# A nanobody against a Pediococcus acetyltransferase

The starting design was a 121-residue nanobody (VHH) that had no well-defined position on its target, an acetyltransferase family protein from Pediococcus claussenii. All structures and binding outcomes described here were computed, not measured.

Target sequence: MEKQTILAEKQIIKTKRLLLRPVRLDDAKDMYEYTSNPDVVRYTTMTTATSVKQTYDGIAEFFIANPVGKWGIESLAEERLIGTIDLRLDSNNNAAEIGYALNEKFWGNGFMPEAASVVLKLGFEELKLHRIYAVHDIDNPNSGRVMKKIGMQKEGVLREAAYIKNRYINHCVHSILSTEYFGKNV

Starting nanobody: QVQLQESGGGLVQAGGSLRLSCAASGRIFSGYIVGWFRQAPGKEREFVAAIRLGSGSTNYADSVKGRFTISRDNAKNTVYLQMNSLKPEDTAVYYCAAAESYSLDVRYRYWGQGTQVTVSS

The predicted pose of the binder on its target:
Amino acid sequence: MEKQTILAEKQIIKTKRLLLRPVRLDDAKDMYEYTSNPDVVRYTTMTTATSVKQTYDGIAEFFIANPVGKWGIESLAEERLIGTIDLRLDSNNNAAEIGYALNEKFWGNGFMPEAASVVLKLGFEELKLHRIYAVHDIDNPNSGRVMKKIGMQKEGVLREAAYIKNRYINHCVHSILSTEYFGKNV
Amino acid sequence: QVQLQESGGGLVQAGGSLRLSCAASGRIFSGYIVGWFRQAPGKEREFVAAIRLGSGSTNYADSVKGRFTISRDNAKNTVYLQMNSLKPEDTAVYYCAAAESYSLDVRYRYWGQGTQVTVSS
């Protein structure tokens, strides 16, 4: 079965506290809450959002237009969107890149490791990927913590690997291999 | 999904001008950032200029400020780099690249194949 087809079939994933689901237009207010916070978007290509309307249009253009491999993270307790997570296939290398954001109000509660863990499970167990990796600005301390919690290993730093928001940034790369996910002695 | 193609490169004398074009096939819209990068032989790829397609705000490397201008034509799905007062050190392969500003990415994800610019003295 094509990996893209499997991703398209896995639009809904439940965890203990979270519902990973397609982003909807009525998520715009909840998404705006964290995308308008410069501290949340500082280390990415995302421009700080300036209106709910801008966010609404972005949902239509980015999330709804190309929904495969992108999930909104809904808190089951709050019944609202608190972040997003995506898995971007690198089909030529049987790999994928994981990316995510979480509303600052929900940091420190293990929500992102919980969401990322089920996406890793999908990637290794159903997509049969060899490698899943994440790339973040080395200055973003929160991304490194999440990656360690989900079992990723730091591969290194790519010096001045991208230019975003008026500066060259250093990329920190973390990864996990299929053999590490399933255990090397099994 | 998004494909980018550069054109307009060539040979020009120092002090001259060139206009590069970056044409997109696929959806390039208000949520994209389009940038120009360049790579001279034996050197690392470096940033030149970028434009946010929604707001029109621009950003330039210090080495090209005042000489280069990035602009857009939304009707043609095209971004331009006007290069004036060219110097031999501007000689490079110029790449167009795009990033989606609604994703929390840390790089330009879509790249063109490049166009050669050669500035003779």
């Amino acid at each position: 079965m094509e990996k893209q087809t499997i991703l398209a079939e896995k639009q809904i994933i439940k965890t203990k506290r979270l519902l990973l689901r397609p982003v909807r237009l009525d998520d715009a207010k909840d998404m705006y809450e964290y995308t308008s916070n410069p501290d949340v978007v500082r280390y990415t290509t995302m421009t700080t959002a300036t209106s709910v309307k801008q966010t609404y249009d972005g949902i239509a253009e980015f999330f709804i237009a190309n929904p495969v491999g992108k999930w909104g993270i809904e808190s089951l307790a709050e019944e609202r969107l608190i972040g997003t997570i995506d898995l971007r296939l690198d089909s030529n290398n049987n790999a994928a890149e994981i990316g995510y954001a979480l509303n600052e109000k929900f940091w420190g509660n293990g929500f992102m490791p919980e969401a990322a863990s089920v996406v890793l499970k999908l990637g290794f167990e159903e997509l049969k990927l060899h490698r899943i990796y994440a790339v973040h600005d080395i200055d973003n301390p929160n991304s490194g913590r999440v990656m360690k919690k989900i079992g990723m290993q730091k591969e290194g730093v790519l010096r001045e690997a991208a230019y975003i928001k008026n500066r060259y940034i250093n990329h920190c790369v973390h990864s996990i291999l299929s053999t590490e996910y399933f255990g090397k002695n099994v | 999904q998004v494909q980018l193609q550069e054109s307009g490169g060539g040979l020009v004398q120092a002090g001259g001008s060139l206009r590069l074009s970056c044409a997109a096939s696929g959806r390039i819209f208000s949520g994209y950032i389009v940038g120009w990068f360049r790579q001279a032989p034996g050197k690392e790829r470096e940033f030149v200029a970028a434009i946010r397609l929604g707001s029109g705000s621009t950003n330039y490397a210090d080495s090209v400020k005042g000489r280069f201008t990035i602009s857009r034509d939304n009707a043609k799905n095209t971004v331009y780099l006007q290069m004036n007062s060219l110097k031999p050190e501007d000689t490079a392969v110029y790449y167009c690249a795009a990033a989606e500003s609604y994703s929390l990415d840390v790089r330009y994800r879509y790249w063109g194949q490049g166009t050669q610019v050669t500035v003779s003295s």

Residues are numbered sequentially along each chain, not by an antibody scheme. At each step, a script mutated the parent sequence, meaning the best design up to that point, and the variant was compared with that parent.

## The middle of CDR3

The first step was D105->F, which exchanged a small acid in CDR3 for an aromatic ring. With the parent unplaced, the aspartate had no assignable partners. Predicted binding was reduced, and the mutation was dropped. The variant had no reliable pose either, so contacts could not explain the loss.

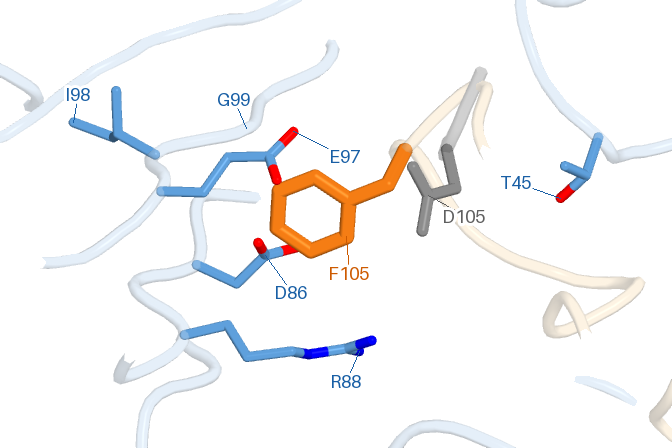
D105->F near target T45, D86, R88 and E97, with the old side chain in gray, the new one in orange and target residues in blue. Here and below, any dashes link polar atoms that lie close in one sampled model; some don't hold up in repeat predictions, and the text doesn't count them.

Y102->S removed a ring from the same loop, again at a position with unknown contacts. The variant was predicted to bind more weakly, so the tyrosine stayed. The nanobody remained unplaced, leaving only a hint that a large side chain was useful here.

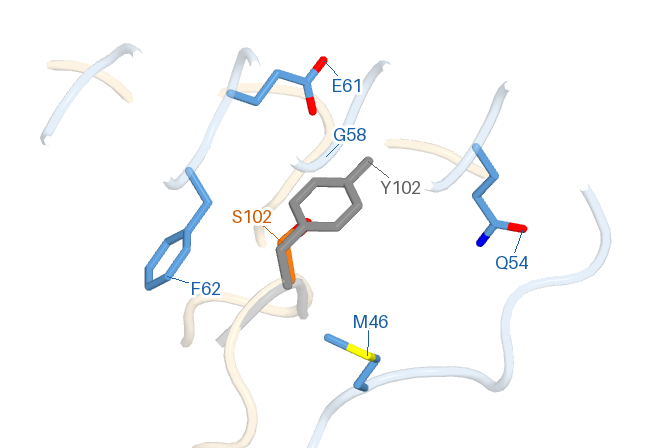
Y102->S with target M46, Q54, G58, E61 and F62.

## CDR2 and its CDR3 neighbors

R52->H replaced a long, positive CDR2 side chain, whose partners were likewise undefined, with a compact imidazole. Predicted binding improved, and this became the parent sequence. The nanobody now took up a definite pose, with H52 hydrogen-bonded to T47 in a target loop. The shorter residue may have let the two surfaces approach more comfortably.

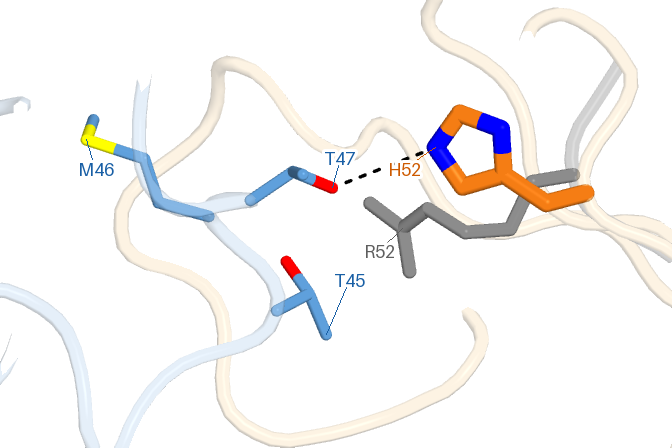
R52->H beside target T45, M46 and T47.

The next step combined N59->Q in CDR2 with S101->N and Y102->T in CDR3. In the parent, N59 hydrogen-bonded to target Y163 and N166, S101 paired backbone to backbone with target T47, and Y102 lay against target G58 and F62. Predicted binding was greatly reduced, and all three were discarded. No dependable pose remained. Losing the ring was a plausible cause, but either lengthened polar side chain could also have been responsible.

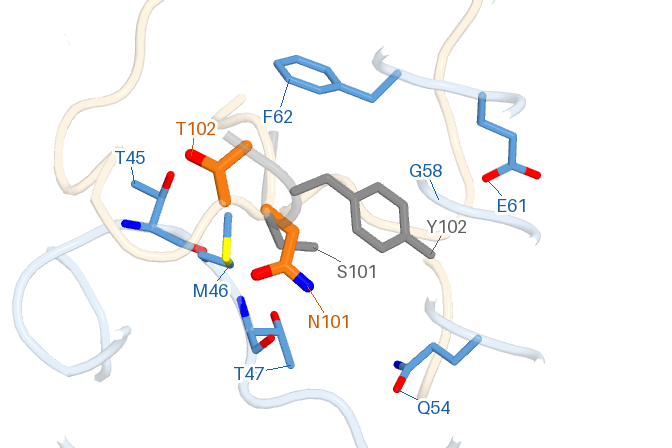
Y102->T and S101->N, with the variant laid onto the earlier design's pose, near target T47, G58 and F62.

## CDR3 positions 106 and 103

V106->I added one carbon to a binder residue that nestled against target V135, H136 and H171 and hydrogen-bonded to H171 through its backbone. The variant was predicted to bind much more weakly, and valine was retained. The complex could no longer be modelled with confidence. Since both residues are hydrophobic and beta-branched, the likeliest reading was that the site had little spare room.

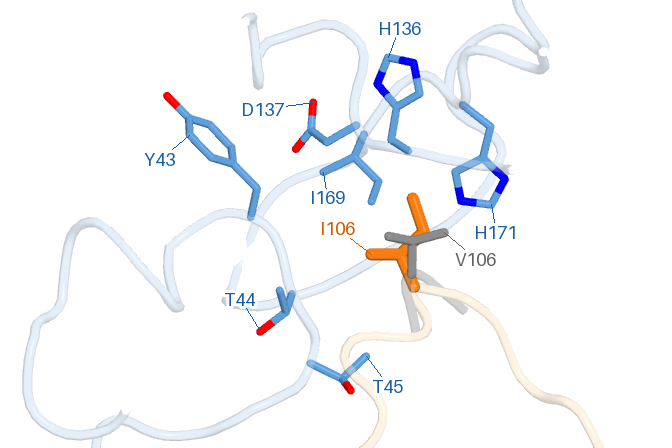
V106->I among target Y43, T44, H136, I169 and H171.

S103->Y enlarged a serine that touched target F62 and used its backbone to hydrogen-bond with target T45 and the main chain of M46. Predicted binding was reduced, so the parent stood. The tyrosine kept the T45 and F62 contacts, reached target F63, D86 and R88, and hydrogen-bonded to D86, while binder L104 picked up target V41. The main-chain bond to M46 disappeared, however. Perhaps accommodating the ring cost the loop more than the extra contacts repaid.

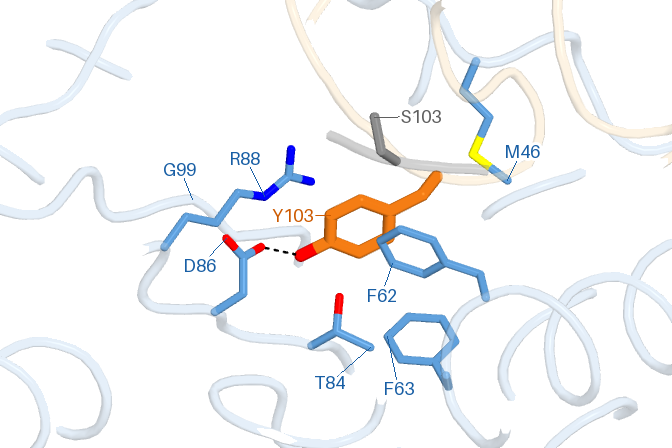
S103->Y with target M46, F62, F63, D86 and R88.

## CDR1 beside the target helix

F29->Y added a hydroxyl to a CDR1 ring resting on the target's helical residue E61. This variant was predicted to bind more tightly and was carried forward. Y29 still rested on E61, and the bond from binder H52 to target T47 was lost, so the contacts did not account for the gain. A more polar ring may simply have suited a position next to a carboxylate.

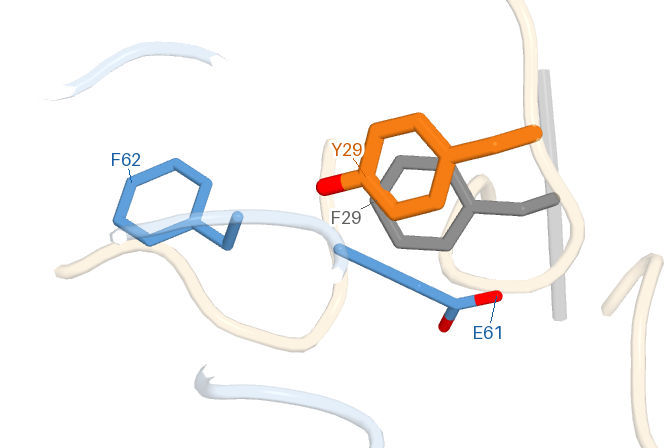
F29->Y next to target E61 and F62.

## The flanks and center of CDR3

At the start of CDR3, A99->L put a branched side chain where a methyl group had met target T45. Predicted binding fell sharply, and alanine was kept. The variant had no trustworthy pose. Leucine probably crowded either the target loop or the base of CDR3 itself.

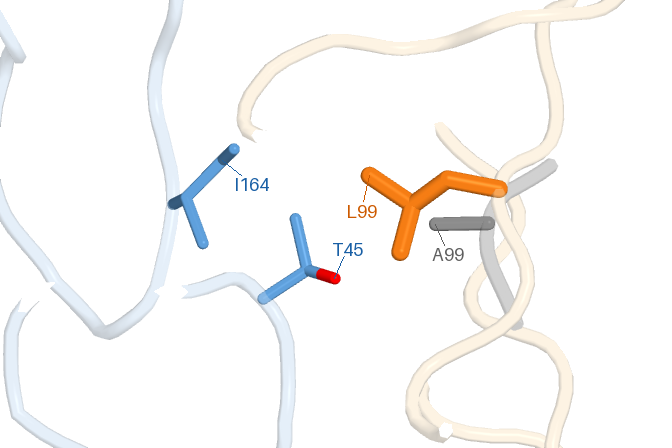
A99->L near target T45 and I164.

On the opposite flank, Y108->D introduced an acid in place of a tyrosine that only grazed target Y163. The design was predicted to bind far more weakly and was set aside. Its position on the target became uncertain. So slight a contact could hardly explain this, which suggested that the tyrosine helped to support the shape of CDR3.

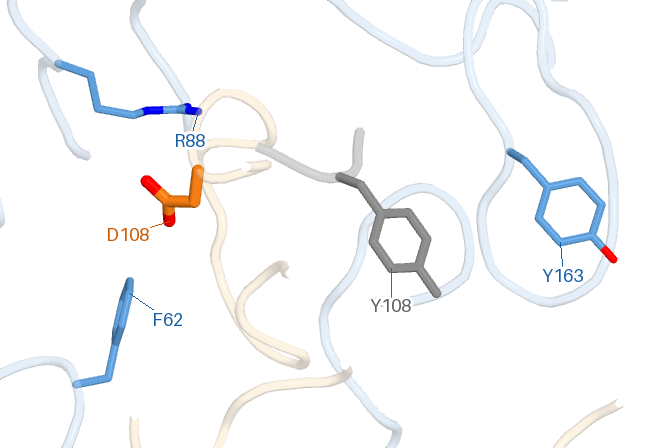
Y108->D, with the variant laid onto the earlier design's pose, shown with target F62, R88 and Y163.

L104->K placed a charge where the binder's leucine sat among target T44, M46, Y100 and A101. Predicted binding was strongly reduced, and the leucine stayed. Lysine still touched target T44 and Y100 and found a hydrogen bond to the backbone of V135. Target R88 gained a salt bridge with binder E100 and a hydrogen bond from S103, and was no longer close to the like charge of binder R107. Against that, S103 lost its backbone bonds to target T45 and M46. The new polar contacts apparently could not pay for those losses and for putting an amine in a largely nonpolar site.

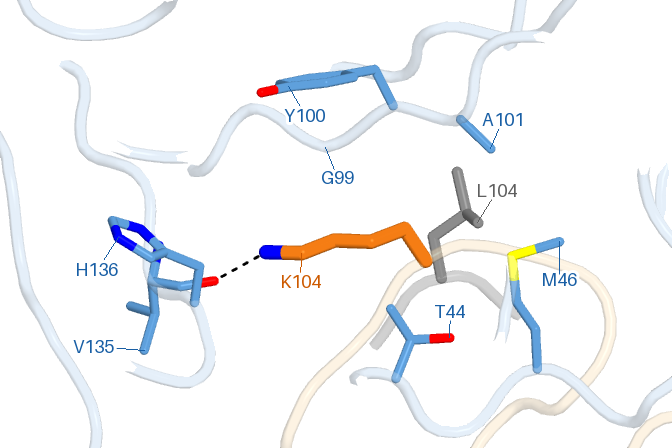
L104->K among target T44, M46, Y100, A101 and V135.

E100->D shortened a binder acid that leaned on target F62 and hydrogen-bonded through its backbone to target T45. Predicted binding was improved, giving a new parent sequence. Aspartate made the same contacts, so they offered no explanation. One possibility was that the shorter side chain had less flexibility to give up on binding.

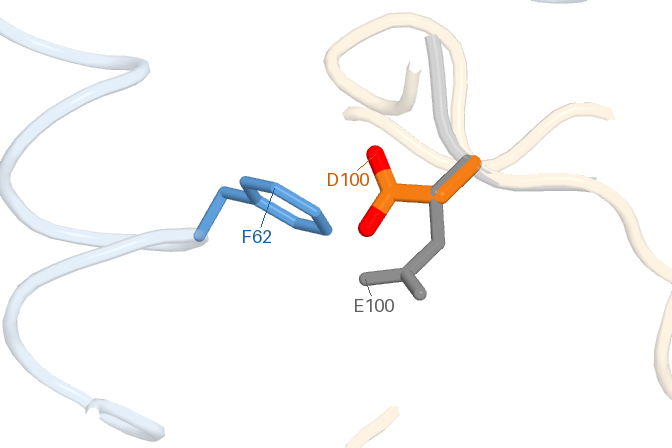
E100->D beside target F62.

Y108->L tested an aliphatic residue at the position that lightly brushed target Y163. Much weaker binding was predicted, and the mutation was not kept. As with aspartate, the pose became unreliable. Hydrophobicity alone seemed insufficient, and the loop may have needed the tyrosine's flat ring or its hydroxyl.

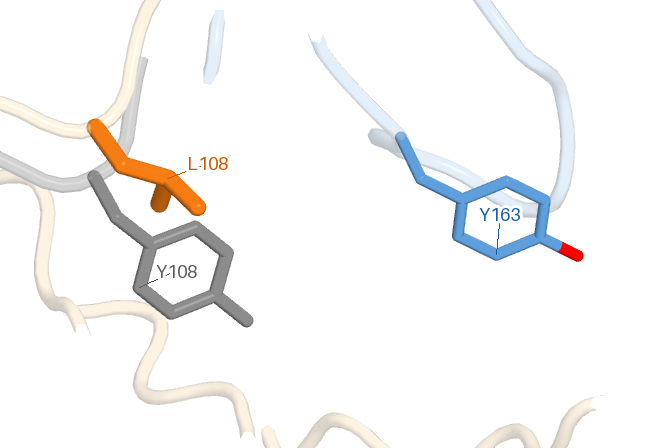
Y108->L near target Y163.

L104->G removed the side chain that lay among target T44, M46, Y100 and A101. Predicted binding dropped steeply, leaving the parent unchanged. No clear placement survived. Glycine would both empty the site and loosen the loop, and together with the lysine result this pointed to a need for nonpolar bulk.

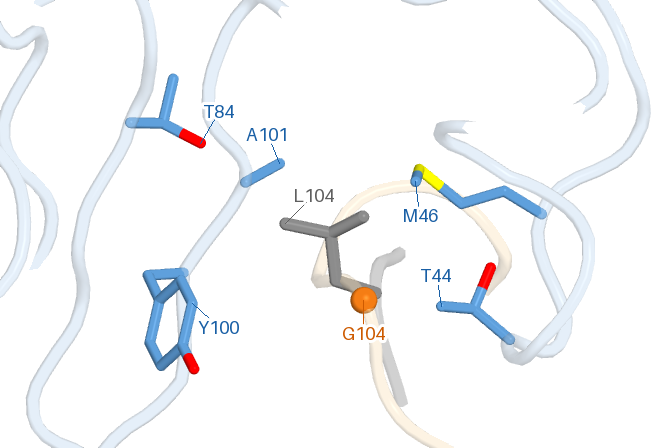
L104->G with target T44, M46, Y100 and A101.

## Aromatic positions in CDR1 and CDR3

One step brought together R27->H and Y32->F in CDR1 with Y102->W in CDR3. R27 had hydrogen-bonded to the backbone of target A65 and touched N66, Y32 had no persistent partner on the target, and Y102 covered target G58 and F62. The triple mutant was predicted to bind more tightly and became the parent sequence.

W102 kept the tyrosine's partners and extended to target M31, M46, Q54 and T55. H27 lay against target E61 and A65, hydrogen-bonding to both the side chain and backbone of E61, while F32 still made no lasting contact. Binder S101 and S103 gave up their backbone bonds to the target's T45–T47 stretch. Instead, S101 touched target M46 and the S103 backbone bonded to target R88, while binder N59 settled against target N66. A broad indole should suit the space left by a helical glycine, with methionines and a phenylalanine nearby. The histidine's bonds were also a credible source of the gain, however, and no variant separated the three mutations.

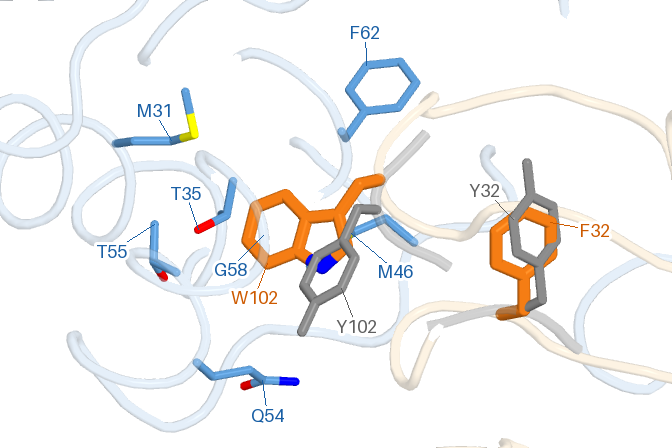
Y102->W and Y32->F, shown with target M31, M46, Q54, T55, G58 and F62.

Y108->R put a positive charge where the tyrosine now skimmed target Y163 and I164. Predicted binding was greatly reduced, and tyrosine was retained. Arginine found no stable partner on the target. Binder H52, W102 and S103 gained contacts with target T47, F63 and T45, respectively, but H27 lost a hydrogen bond to target E61 and its contact with A65, and framework F47 lost its backbone bond to target Y168. Such scattered changes fitted the idea that Y108 helped to organize the binding surface.

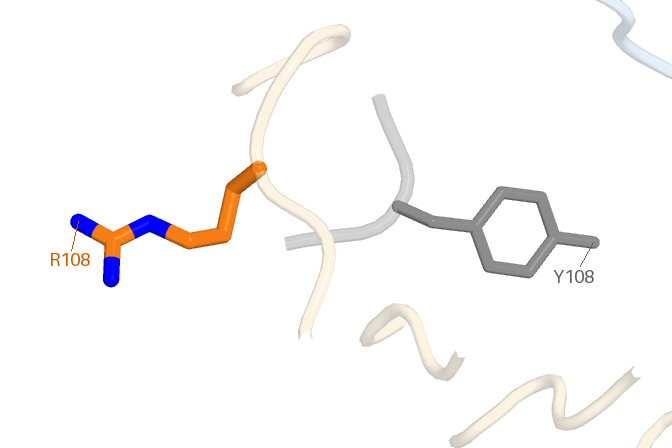
Y108->R, with the old binder laid onto the new pose and no target residue close enough to be drawn.

Y29->F took the hydroxyl back off the CDR1 ring that contacted target E61. The variant was predicted to bind much more weakly and was discarded. F29 touched target E61 and F62, and binder S101 and S103 formed hydrogen bonds to target T47 and T45, respectively. Meanwhile, H27 lost a hydrogen bond to target E61 and its packing against A65, and binder N59 no longer packed against target N66. Tyrosine had now been preferred in two backgrounds, possibly because it influenced how CDR1 sat on the helix, although no bond from its hydroxyl to the target was seen.

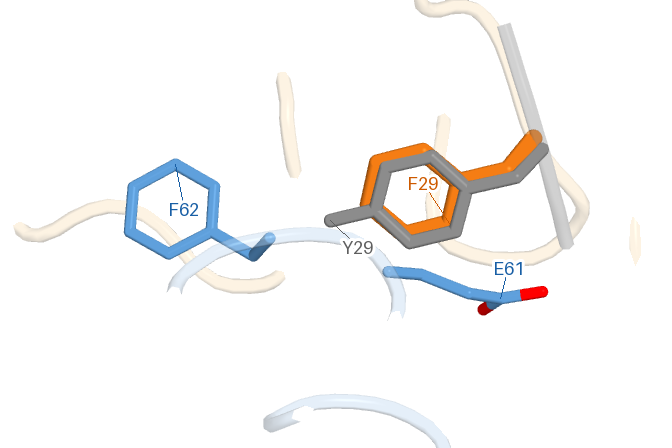
Y29->F beside target E61 and F62.

## The whole interface

The best design was the parent formed by the R27->H, Y32->F and Y102->W step, which also carried R52->H, F29->Y and E100->D. It had a confidently modelled interface and was predicted to bind far more tightly than the starting nanobody.

Final nanobody: QVQLQESGGGLVQAGGSLRLSCAASGHIYSGFIVGWFRQAPGKEREFVAAIHLGSGSTNYADSVKGRFTISRDNAKNTVYLQMNSLKPEDTAVYYCAAADSWSLDVRYRYWGQGTQVTVSS

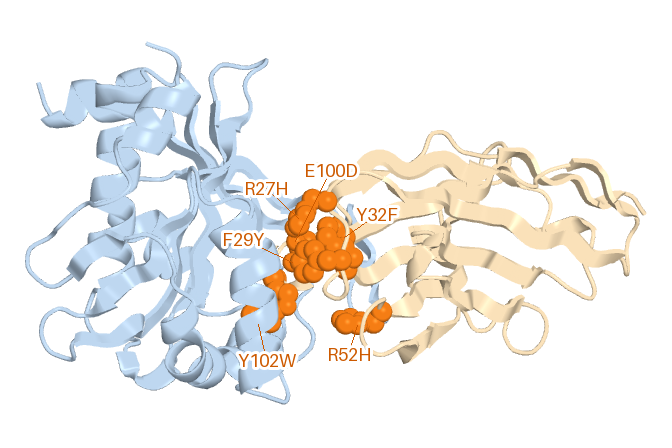
The whole final complex, with the target in pale blue, the binder in pale orange and side chains that differ from the start as orange spheres.

The predictions favored an interface carried mainly by CDR3, with nonpolar side chains matched to their sites. These were a large aromatic at 102 against target G58, F62 and the nearby methionines, leucine at 104 against target T44 and M46, and valine at 106 against target V135, H136 and H171. Compact residues were preferred around them: alanine at 99, aspartate at 100 and serine at 103.

Charge complemented this packing. Binder D105 made backbone hydrogen bonds with target T45 and a salt bridge with target R88, while binder R107 and R109 paired with target E97. Each also lay near a like charge, and the two arginines were never varied. Outside CDR3, the favored design set Y29 and H27 against target E61, and its untested framework residues F37 and F47 against target Y163. Histidine was preferred to arginine at 52, despite having no steady target contact in the final model.

The predictions argued against extra bulk at binder positions 99, 103 and 106, a small residue at 102, lysine or glycine at 104, and phenylalanine at 29 or 105. They also favored keeping Y108, where acidic, aliphatic and basic replacements all greatly reduced predicted binding even though the tyrosine hardly met the target.